# A nanobody against PqqD, mutation by mutation

The target is coenzyme PQQ synthesis protein D (PqqD) from Micromonospora.

Target sequence: MNADTSTVYRVRDNRVAWRAAGDETVLLDIRQSVYLALDRSAAMLWPHLMAGATASELAEVLAEQGPVELERAVADVYAFLAELEAIDLIEHL

Starting nanobody, numbered sequentially along the chain: EVQLVESGGGLVQPGGSLRLSCAASGFTFSSYGMSWVRQAPGKGLEWIGRIGISGITFYNPSLKSLVTISRDNSKNTLYLQMNSLRAEDTATYYCARNVNPVFSRDEEFDIWGQGTTVTVSS

A model of the two together, with the target as the first chain:
């Protein structure tokens, strides 16, 4: 499984309010009026998505934090991005 | 056969906490979004929230402060932690499998458990 190194994903402007809550990040989707909670692993990716990151960069963040193989980290990143994209919280640059 | 079985309901005092479990069998649990829904006596269904395949949890804003949804894919189990319970939280609590593995505004459920009853009373 190859992680894309060219597509940059970024959180859309003015779509979500957020704050840290312990090891988690809590989001309010302003448009849908729904609360989201990101667990510890996803919360580590959030600042990178705020700044803009490729799937490859996000996978490296996960792989550096534990014994997770890079291939598994890539799969986890794509699942995470797919959920955020489906609810229109992120964009491609 | 696909099955969801809730447990952990019972009588609890106001202000108390309770954790509900939902045991899943007969399908690849980790491939589905899962939801909790409740129904107070004489009322309609109220969606509590869901957890997606990536672990993102989504909540009804009116309930977020009271509940936490989690899953353990190694145990095929969905959990609902409820805190600071009030009499109005008395309801039958159902777990349900979302038709779509990713969250959408048009939540549909194809498999339901039988429910577990929570009564909040002094």
């Amino acid at each position: 499984m190859n992680a894309d190194t060219s597509t940059v994903y970024r959180v859309r402007d003015n779509r979500v309010a957020w704050r840290a809550a312990g090891d988690e990040t809590v989001l309010l989707d302003i448009r849908q009026s729904v609360y989201l909670a990101l667990d510890r692993s996803a919360a580590m990716l959030w600042p990178h998505l705020m700044a803009g990151a490729t799937a490859s960069e996000l996978a490296e963040v996960l792989a550096e934090q534990g014994p997770v193989e890079l291939e598994r980290a890539v799969a986890d990143v794509y699942a995470f991005l797919a959920e955020l994209e489906a609810i229109d919280l992120i964009e491609h640059l | 056969e696909v099955q969801l079985v809730e447990s952990g309901g019972g009588l609890v005092q106001p202000g108390g906490s309770l954790r509900l479990s939902c045991a899943a069998s007969g399908f690849t649990f980790s491939s589905y979004g899962m939801s909790w829904v409740r129904q107070a006596p004489g009322k309609g269904l109220e969606w509590i929230g869901r957890i997606g395949i990536s672990g993102i949890t989504f909540y009804n804003p009116s309930l977020k402060s009271l509940v936490t949804i989690s899953r353990d894919n190694s145990k095929n189990t969905l959990y609902l932690q409820m805190n600071s319970l009030r009499a109005e939280d008395t309801a039958t609590y159902y777990c349900a499998r979302n038709v779509n593995p990713v969250f959408s505004r048009d939540e549909e459920f194809d498999i339901w458990g039988q429910g577990t009853t929570v009564t909040v009373s002094s």

All structures and changes in binding described here come from computation, not measurement.

## CDR2 and the target's strand and helix

The first trial makes p.Phe58Tyr in the binder's CDR2, where the phenylalanine rests on target Leu36, in a strand, and Ile87, in a helix. The calculation favors the mutation, and this design becomes the running best. Tyr58 keeps both contacts and adds a hydrogen bond to target Glu83, the likely source of the gain. Meanwhile, binder Phe103 shifts from target Ile87 to Gln32.

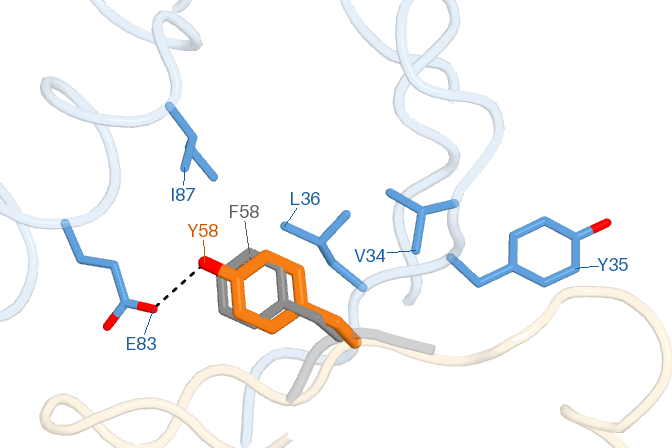
The p.Phe58Tyr site beside target Leu36, Glu83 and Ile87, with the old side chain gray, the new one orange and target residues blue. Throughout, dashed lines are the polar contacts of just the one model drawn; the discussion ignores those that don't recur across predictions.

Next, p.Ile56Lys is paired with p.Tyr59Val. Binder Ile56 sits among target Leu36, Leu38, Phe80, Glu83 and Leu84, while Tyr59 makes a main-chain hydrogen bond with target Tyr35. The pair is predicted to be very harmful and is dropped. The variant cannot be placed reliably on the target. A charge in that largely hydrophobic patch is a plausible cause, though the valine may contribute.

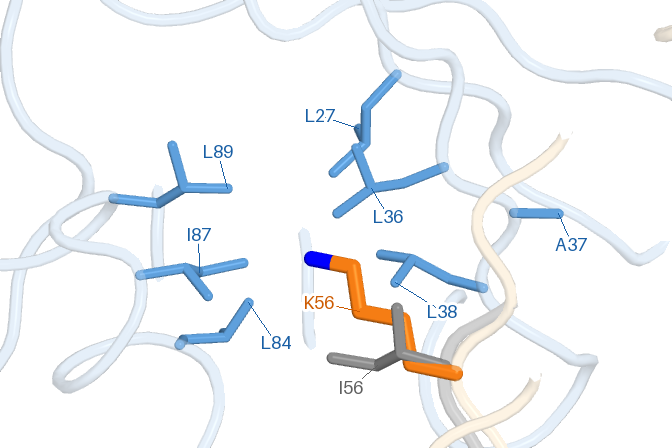
The p.Ile56Lys site near target Leu36, Leu38 and Leu84, with the variant laid onto the earlier pose.

## CDR3 and the neighboring CDR2 loop

In CDR3, p.Val102Glu and p.Arg105Thr replace a valine touching target Ala86 and an arginine lying against target Gln32. Together they are disfavored by the calculation. Glu102 finds no steady partner, Thr105 meets target Ile87, and binder Phe103 loses target Gln32 and Val34, although binder Tyr58 picks up Val34. The loop seems to give up more than it gains, and neither mutation is kept.

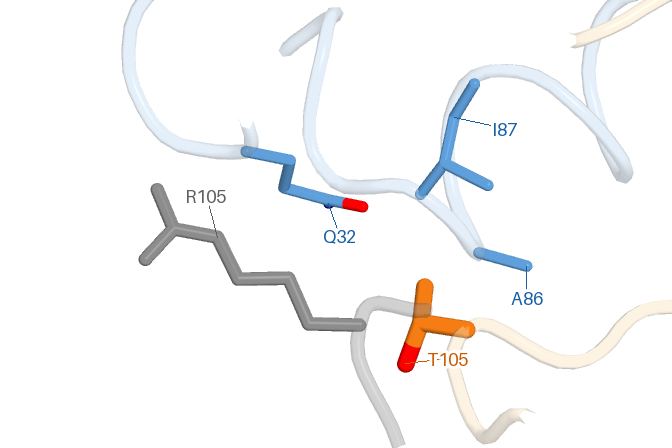
The p.Arg105Thr site with target Gln32, Ala86 and Ile87, with the old binder laid onto the new pose.

The mutation p.Asn98Ser alters a CDR3 residue with no lasting target contact. It is predicted to be harmless but brings no real gain, so Asn98 stays. Serine does not engage the target either, which probably explains the indifference.

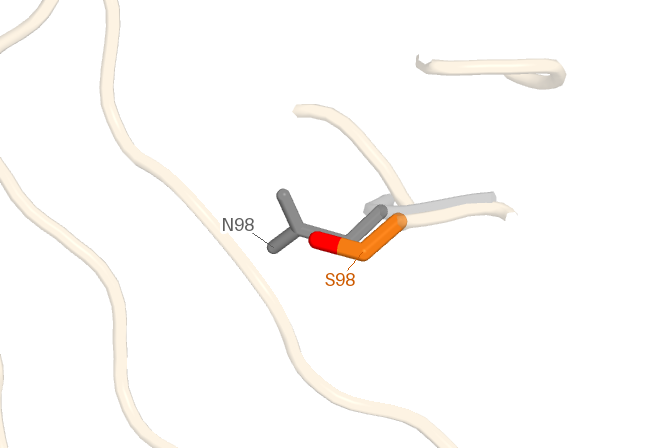
The p.Asn98Ser site, with no target residue close enough to draw.

Another trial combines p.Gly52Asp, where the glycine grazes target Glu83, with p.Phe103Glu, where the ring lies on target Gln32 and Val34. The calculation strongly disfavors the combination, and it is discarded. No dependable binding arrangement emerges. Asp52 could repel target Glu83, and Glu103 would sacrifice aromatic packing, but their effects cannot be separated.

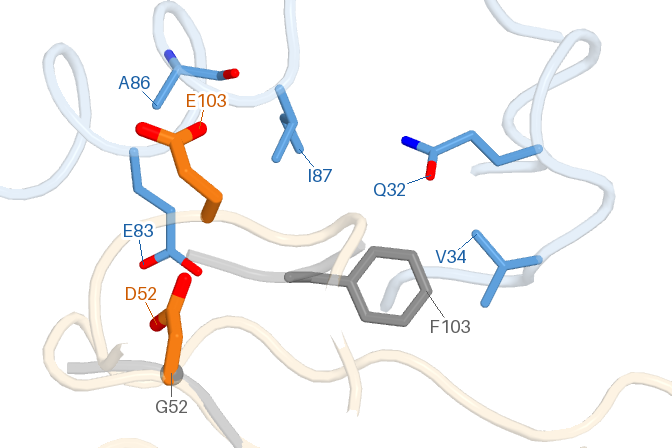
The p.Phe103Glu and p.Gly52Asp sites near target Gln32, Val34 and Glu83, with the variant laid onto the earlier pose.

Then p.Ser54Asp comes with p.Arg105Gly. Binder Ser54 nestles against target Ala79 and Glu83, hydrogen bonding to the glutamate through both backbone and side chain; Arg105 touches target Gln32. This pair is predicted to be very harmful and is set aside, with no convincing complex to inspect. Aspartate would put like charges together, while glycine would remove a contact and might loosen CDR3.

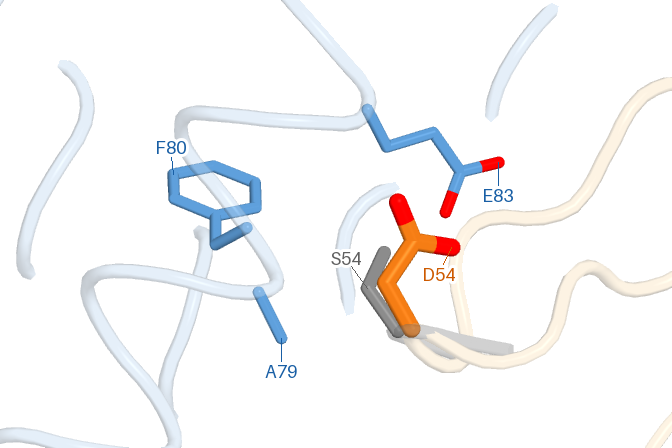
The p.Ser54Asp site by target Ala79, Phe80 and Glu83, with the variant laid onto the earlier pose.

Two CDR3 rings gain hydroxyls in p.Phe103Tyr and p.Phe109Tyr. Phe103 contacts target Gln32 and Val34, whereas Phe109 has no steady partner on the target. The pair is predicted to be helpful, and both tyrosines enter the running best. Their contacts match those of the phenylalanines, so the interface reveals neither the reason nor which mutation matters.

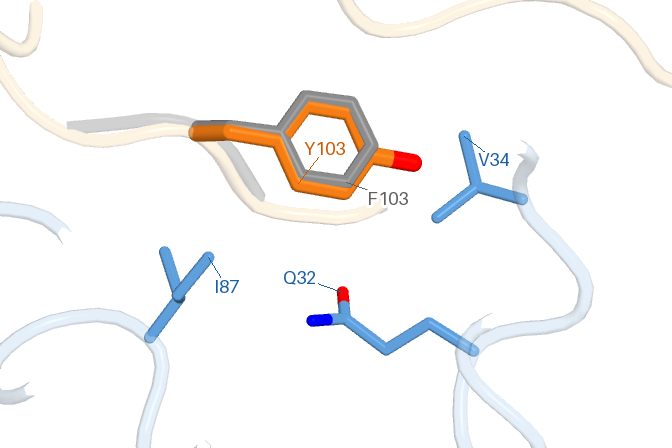
The p.Phe103Tyr site with target Gln32, Val34 and Ile87.

## The CDR2 tip and CDR1

With p.Ile56Tyr, an aromatic ring replaces the isoleucine lodged between the target's strand (Leu36, Leu38) and helix (Phe80, Glu83, Leu84). It is strongly disfavored by the calculation, and Ile56 stays. The model no longer settles on a trustworthy placement. Tyrosine may be too bulky and polar here; together with the earlier lysine variant, this suggests a pocket suited to a compact hydrophobic side chain.

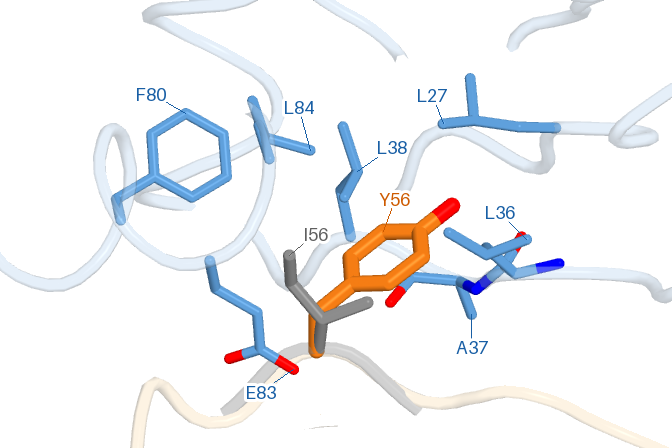
The p.Ile56Tyr site among target Leu36, Leu38, Phe80 and Leu84, with the variant laid onto the earlier pose.

Nearby, p.Ile53Ser shortens a side chain that only brushes target Glu83. The change is predicted to be harmful and is not kept. Serine brushes the same residue, so the target contacts do not explain the loss.

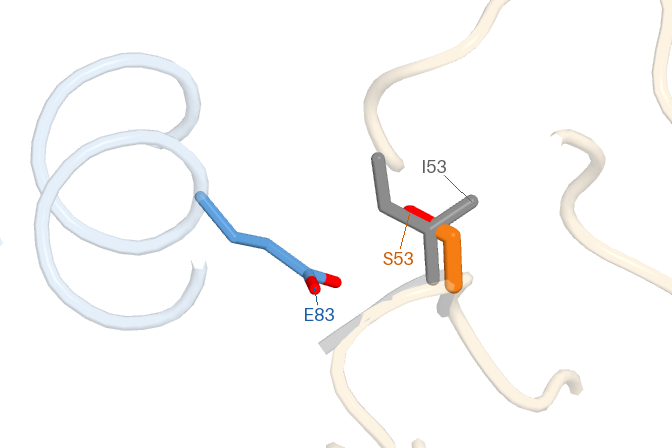
The p.Ile53Ser site beside target Glu83.

In CDR1, p.Phe29Ile changes a residue that makes no steady contact with the target. The calculation favors it, and Ile29 joins the running best. It too stays off the target, but binder Tyr58 now packs against target Glu83 as well as hydrogen bonding to it. This CDR1 position usually faces into an antibody's fold, so an indirect adjustment of the loops is possible.

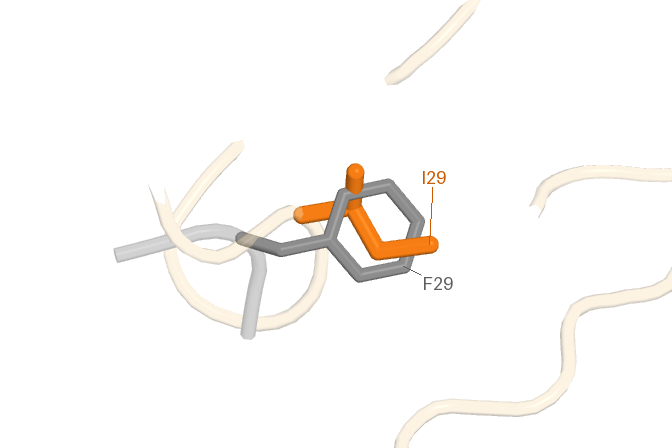
The p.Phe29Ile site, with no target residue near enough to show.

## Around target Glu83 and Ala37

The mutation p.Tyr58Phe restores the starting residue where tyrosine touches target Leu36, Glu83 and Ile87 and hydrogen bonds to Glu83. The calculation disfavors the reversal, so Tyr58 remains. Phenylalanine keeps all three packing contacts and loses only the hydrogen bond, good evidence that the hydroxyl accounts for tyrosine's advantage.

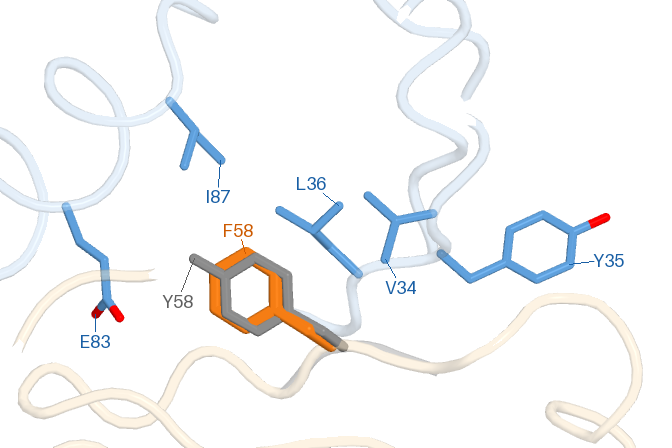
The p.Tyr58Phe site with target Leu36, Glu83 and Ile87.

Next, p.Ser54Asn acts alone on the serine that lies against target Ala79 and bonds twice to target Glu83. It is predicted to be very harmful and is rejected. No reliable complex is obtained. Because asparagine is neutral, charge repulsion cannot be the whole story at this position; serine's small size and hydroxyl geometry probably matter.

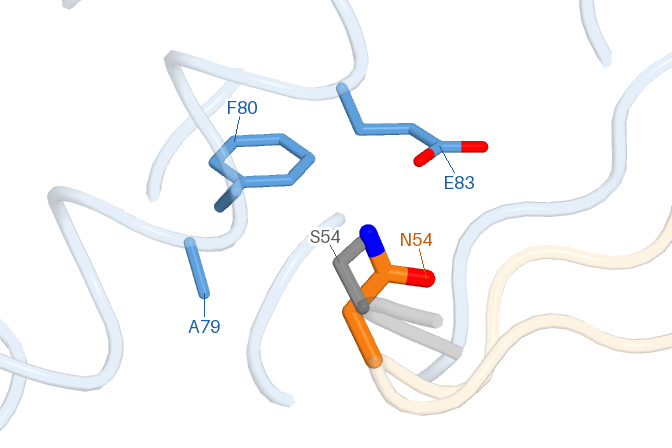
The p.Ser54Asn site with target Ala79, Phe80 and Glu83.

The following trial joins p.Thr57Ala to p.Ser104Gln. Binder Thr57 pairs its backbone with that of target Ala37, and Ser104 just reaches target Gln32. The calculation disfavors the pair, leaving the running best unchanged. Ala57 preserves the backbone bond, while Gln104 has no steady contact. Alanine's weaker preference for an extended strand could matter, but either mutation may be responsible.

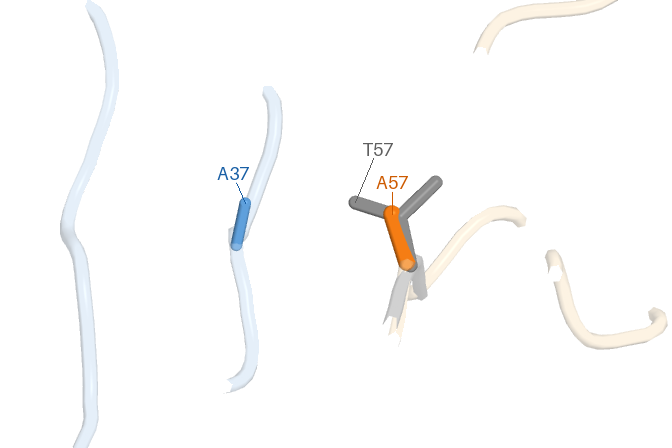
The p.Thr57Ala site beside target Ala37.

With p.Ser54Trp, a large ring replaces the serine held against target Ala79 and Glu83. The calculation strongly disfavors it, and serine stays. Tryptophan still touches both residues, but both hydrogen bonds to Glu83 disappear. Packing alone apparently cannot replace them.

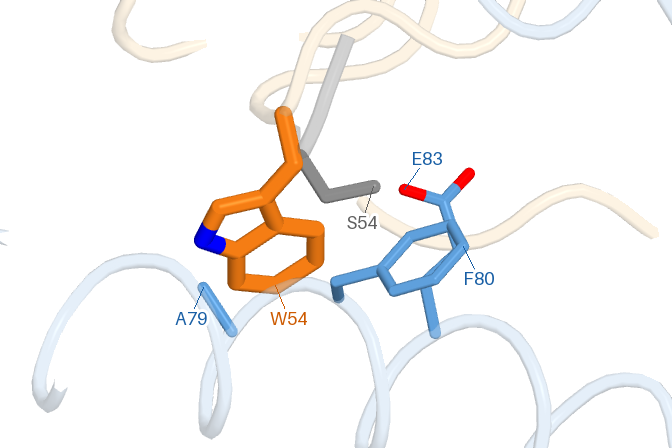
The p.Ser54Trp site with target Ala79, Phe80 and Glu83.

At the same position, p.Ser54Arg puts a positive charge where serine bonds to the negative target Glu83. This is predicted to be very harmful and is not carried forward. Arg54 retains only the contact with target Ala79 and makes neither hydrogen bond. Binder Ile56 also loses target Leu84, and binder Tyr58 its packing against Glu83. Despite its complementary charge, the long side chain seems to disturb the surrounding fit.

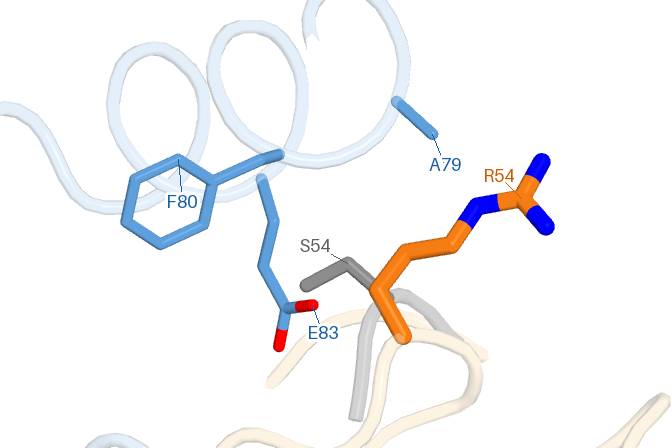
The p.Ser54Arg site with target Ala79, Phe80 and Glu83.

The mutation p.Ile53Asn revisits the isoleucine at the fringe of target Glu83. It is predicted to be harmless, with no clear benefit, so Ile53 is retained. Asparagine makes the same glancing contact. Polarity alone therefore seems an unlikely explanation for serine's cost here; side-chain size might matter, though the contacts cannot say.

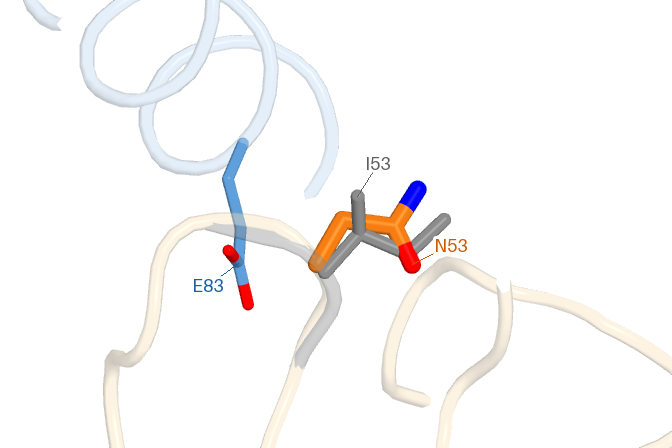
The p.Ile53Asn site beside target Glu83.

## Along the target's strand

In p.Thr57Ile, the threonine whose backbone pairs with target Ala37 becomes another beta-branched residue. The calculation disfavors this, and Thr57 stays. The backbone bond survives and binder Pro61 gains target Val34, so no lost contact explains the result. Nor does strand preference, since isoleucine suits strands well. Both alanine and isoleucine lack threonine's hydroxyl, which bonds to the Ala37 backbone in the starting model. That is only a tentative clue, as the bond is not seen in the running best.

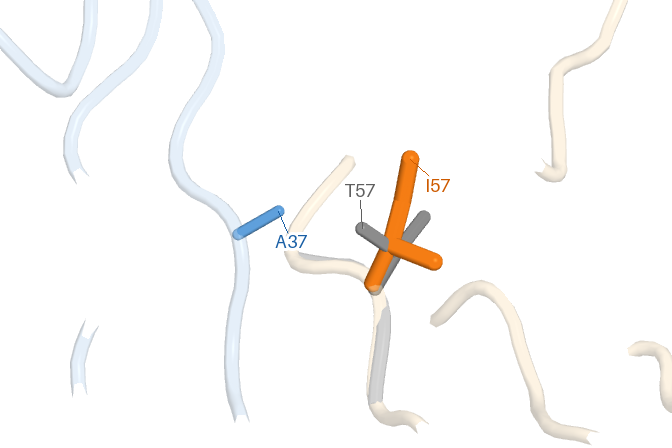
The p.Thr57Ile site beside target Ala37.

Next, p.Tyr59Trp accompanies p.Tyr103Val. Binder Tyr59 shares a backbone hydrogen bond with target Tyr35, and Tyr103 covers target Gln32 and Val34. The combination is predicted to be harmful and is dropped. Trp59 keeps the bond and spreads over target Val26, Tyr35, Leu36 and Ala37. Binder Ser54 gains target Phe80, and binder Pro61 gains target Ser33 and Val34. However, Val103 loses its hold on the target, and binder Lys64 leaves target Tyr35. These losses may outweigh the extra packing, though tryptophan's own effect is unknown.

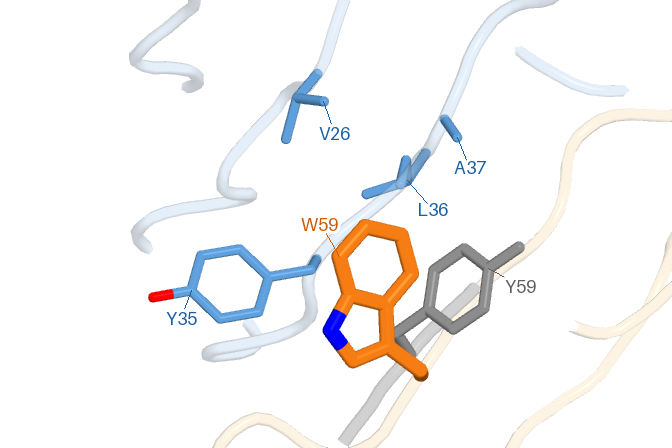
The p.Tyr59Trp site with target Val26, Tyr35, Leu36 and Ala37.

The mutation p.Tyr58Ala puts a methyl group where tyrosine spans target Leu36, Glu83 and Ile87 and bonds to the glutamate. It is strongly disfavored by the calculation, and Tyr58 is kept. Alanine only skims target Val34, Tyr35 and Leu36, although binder Ser54 gains target Phe80. The penalty exceeds that for phenylalanine, suggesting that the ring contributes in addition to the hydroxyl.

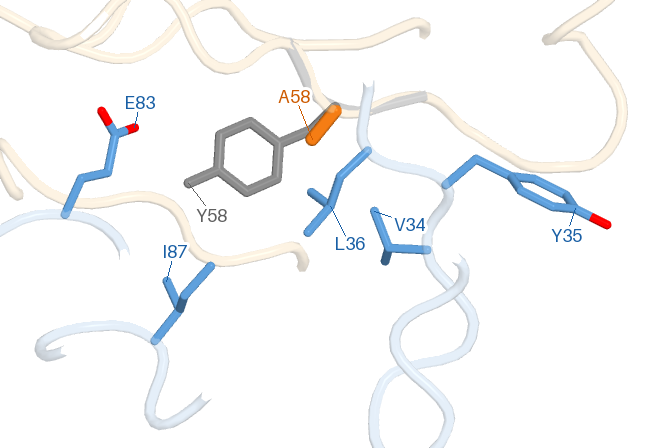
The p.Tyr58Ala site with target Val34, Tyr35, Leu36, Glu83 and Ile87.

## The whole interface

The best design overall carries p.Phe29Ile, p.Phe58Tyr, p.Phe103Tyr and p.Phe109Tyr. The calculation strongly favors it over the starting nanobody and models its interface with confidence.

Final sequence: EVQLVESGGGLVQPGGSLRLSCAASGFTISSYGMSWVRQAPGKGLEWIGRIGISGITYYNPSLKSLVTISRDNSKNTLYLQMNSLRAEDTATYYCARNVNPVYSRDEEYDIWGQGTTVTVSS

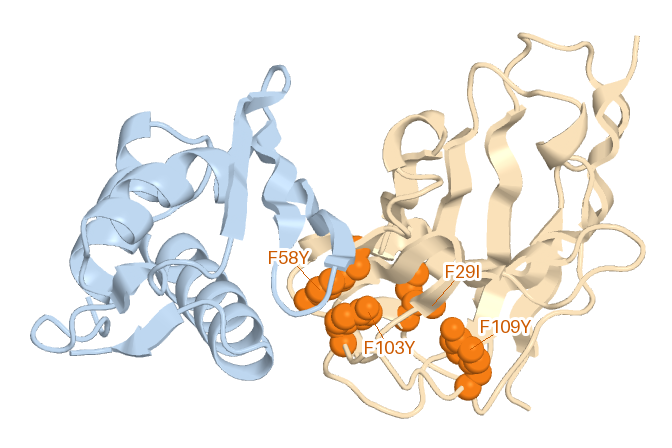
The whole final complex, with the target pale blue, the binder pale orange and the side chains that differ from the start as orange spheres.

Against this target, the predictions favor a binder whose CDR2 bridges the strand and helix. It wants a small serine at 54 bonding twice to target Glu83, a compact hydrophobic isoleucine at 56 among the target's leucines and Phe80, and a tyrosine at 58 offering both a ring and another bond to Glu83. Binder Thr57 and Tyr59 align the backbone with target Ala37 and Tyr35.

Around that core, the favored design keeps an aromatic residue at binder position 103 over target Gln32 and Val34, with Val102 on target Ala86 and Arg105 on target Gln32. Framework Trp47 meets target Val34, while framework Pro61 and Lys64 meet target Tyr35. Away from the interface, isoleucine is preferred to phenylalanine at binder position 29.

The predictions argue against larger residues at binder position 54 whatever their charge, a bulky polar residue at 56, replacing Thr57, serine at 53, and removing the hydroxyl or ring at 58. New acidic residues near the target's helix also look unpromising, although they appear only in paired mutations.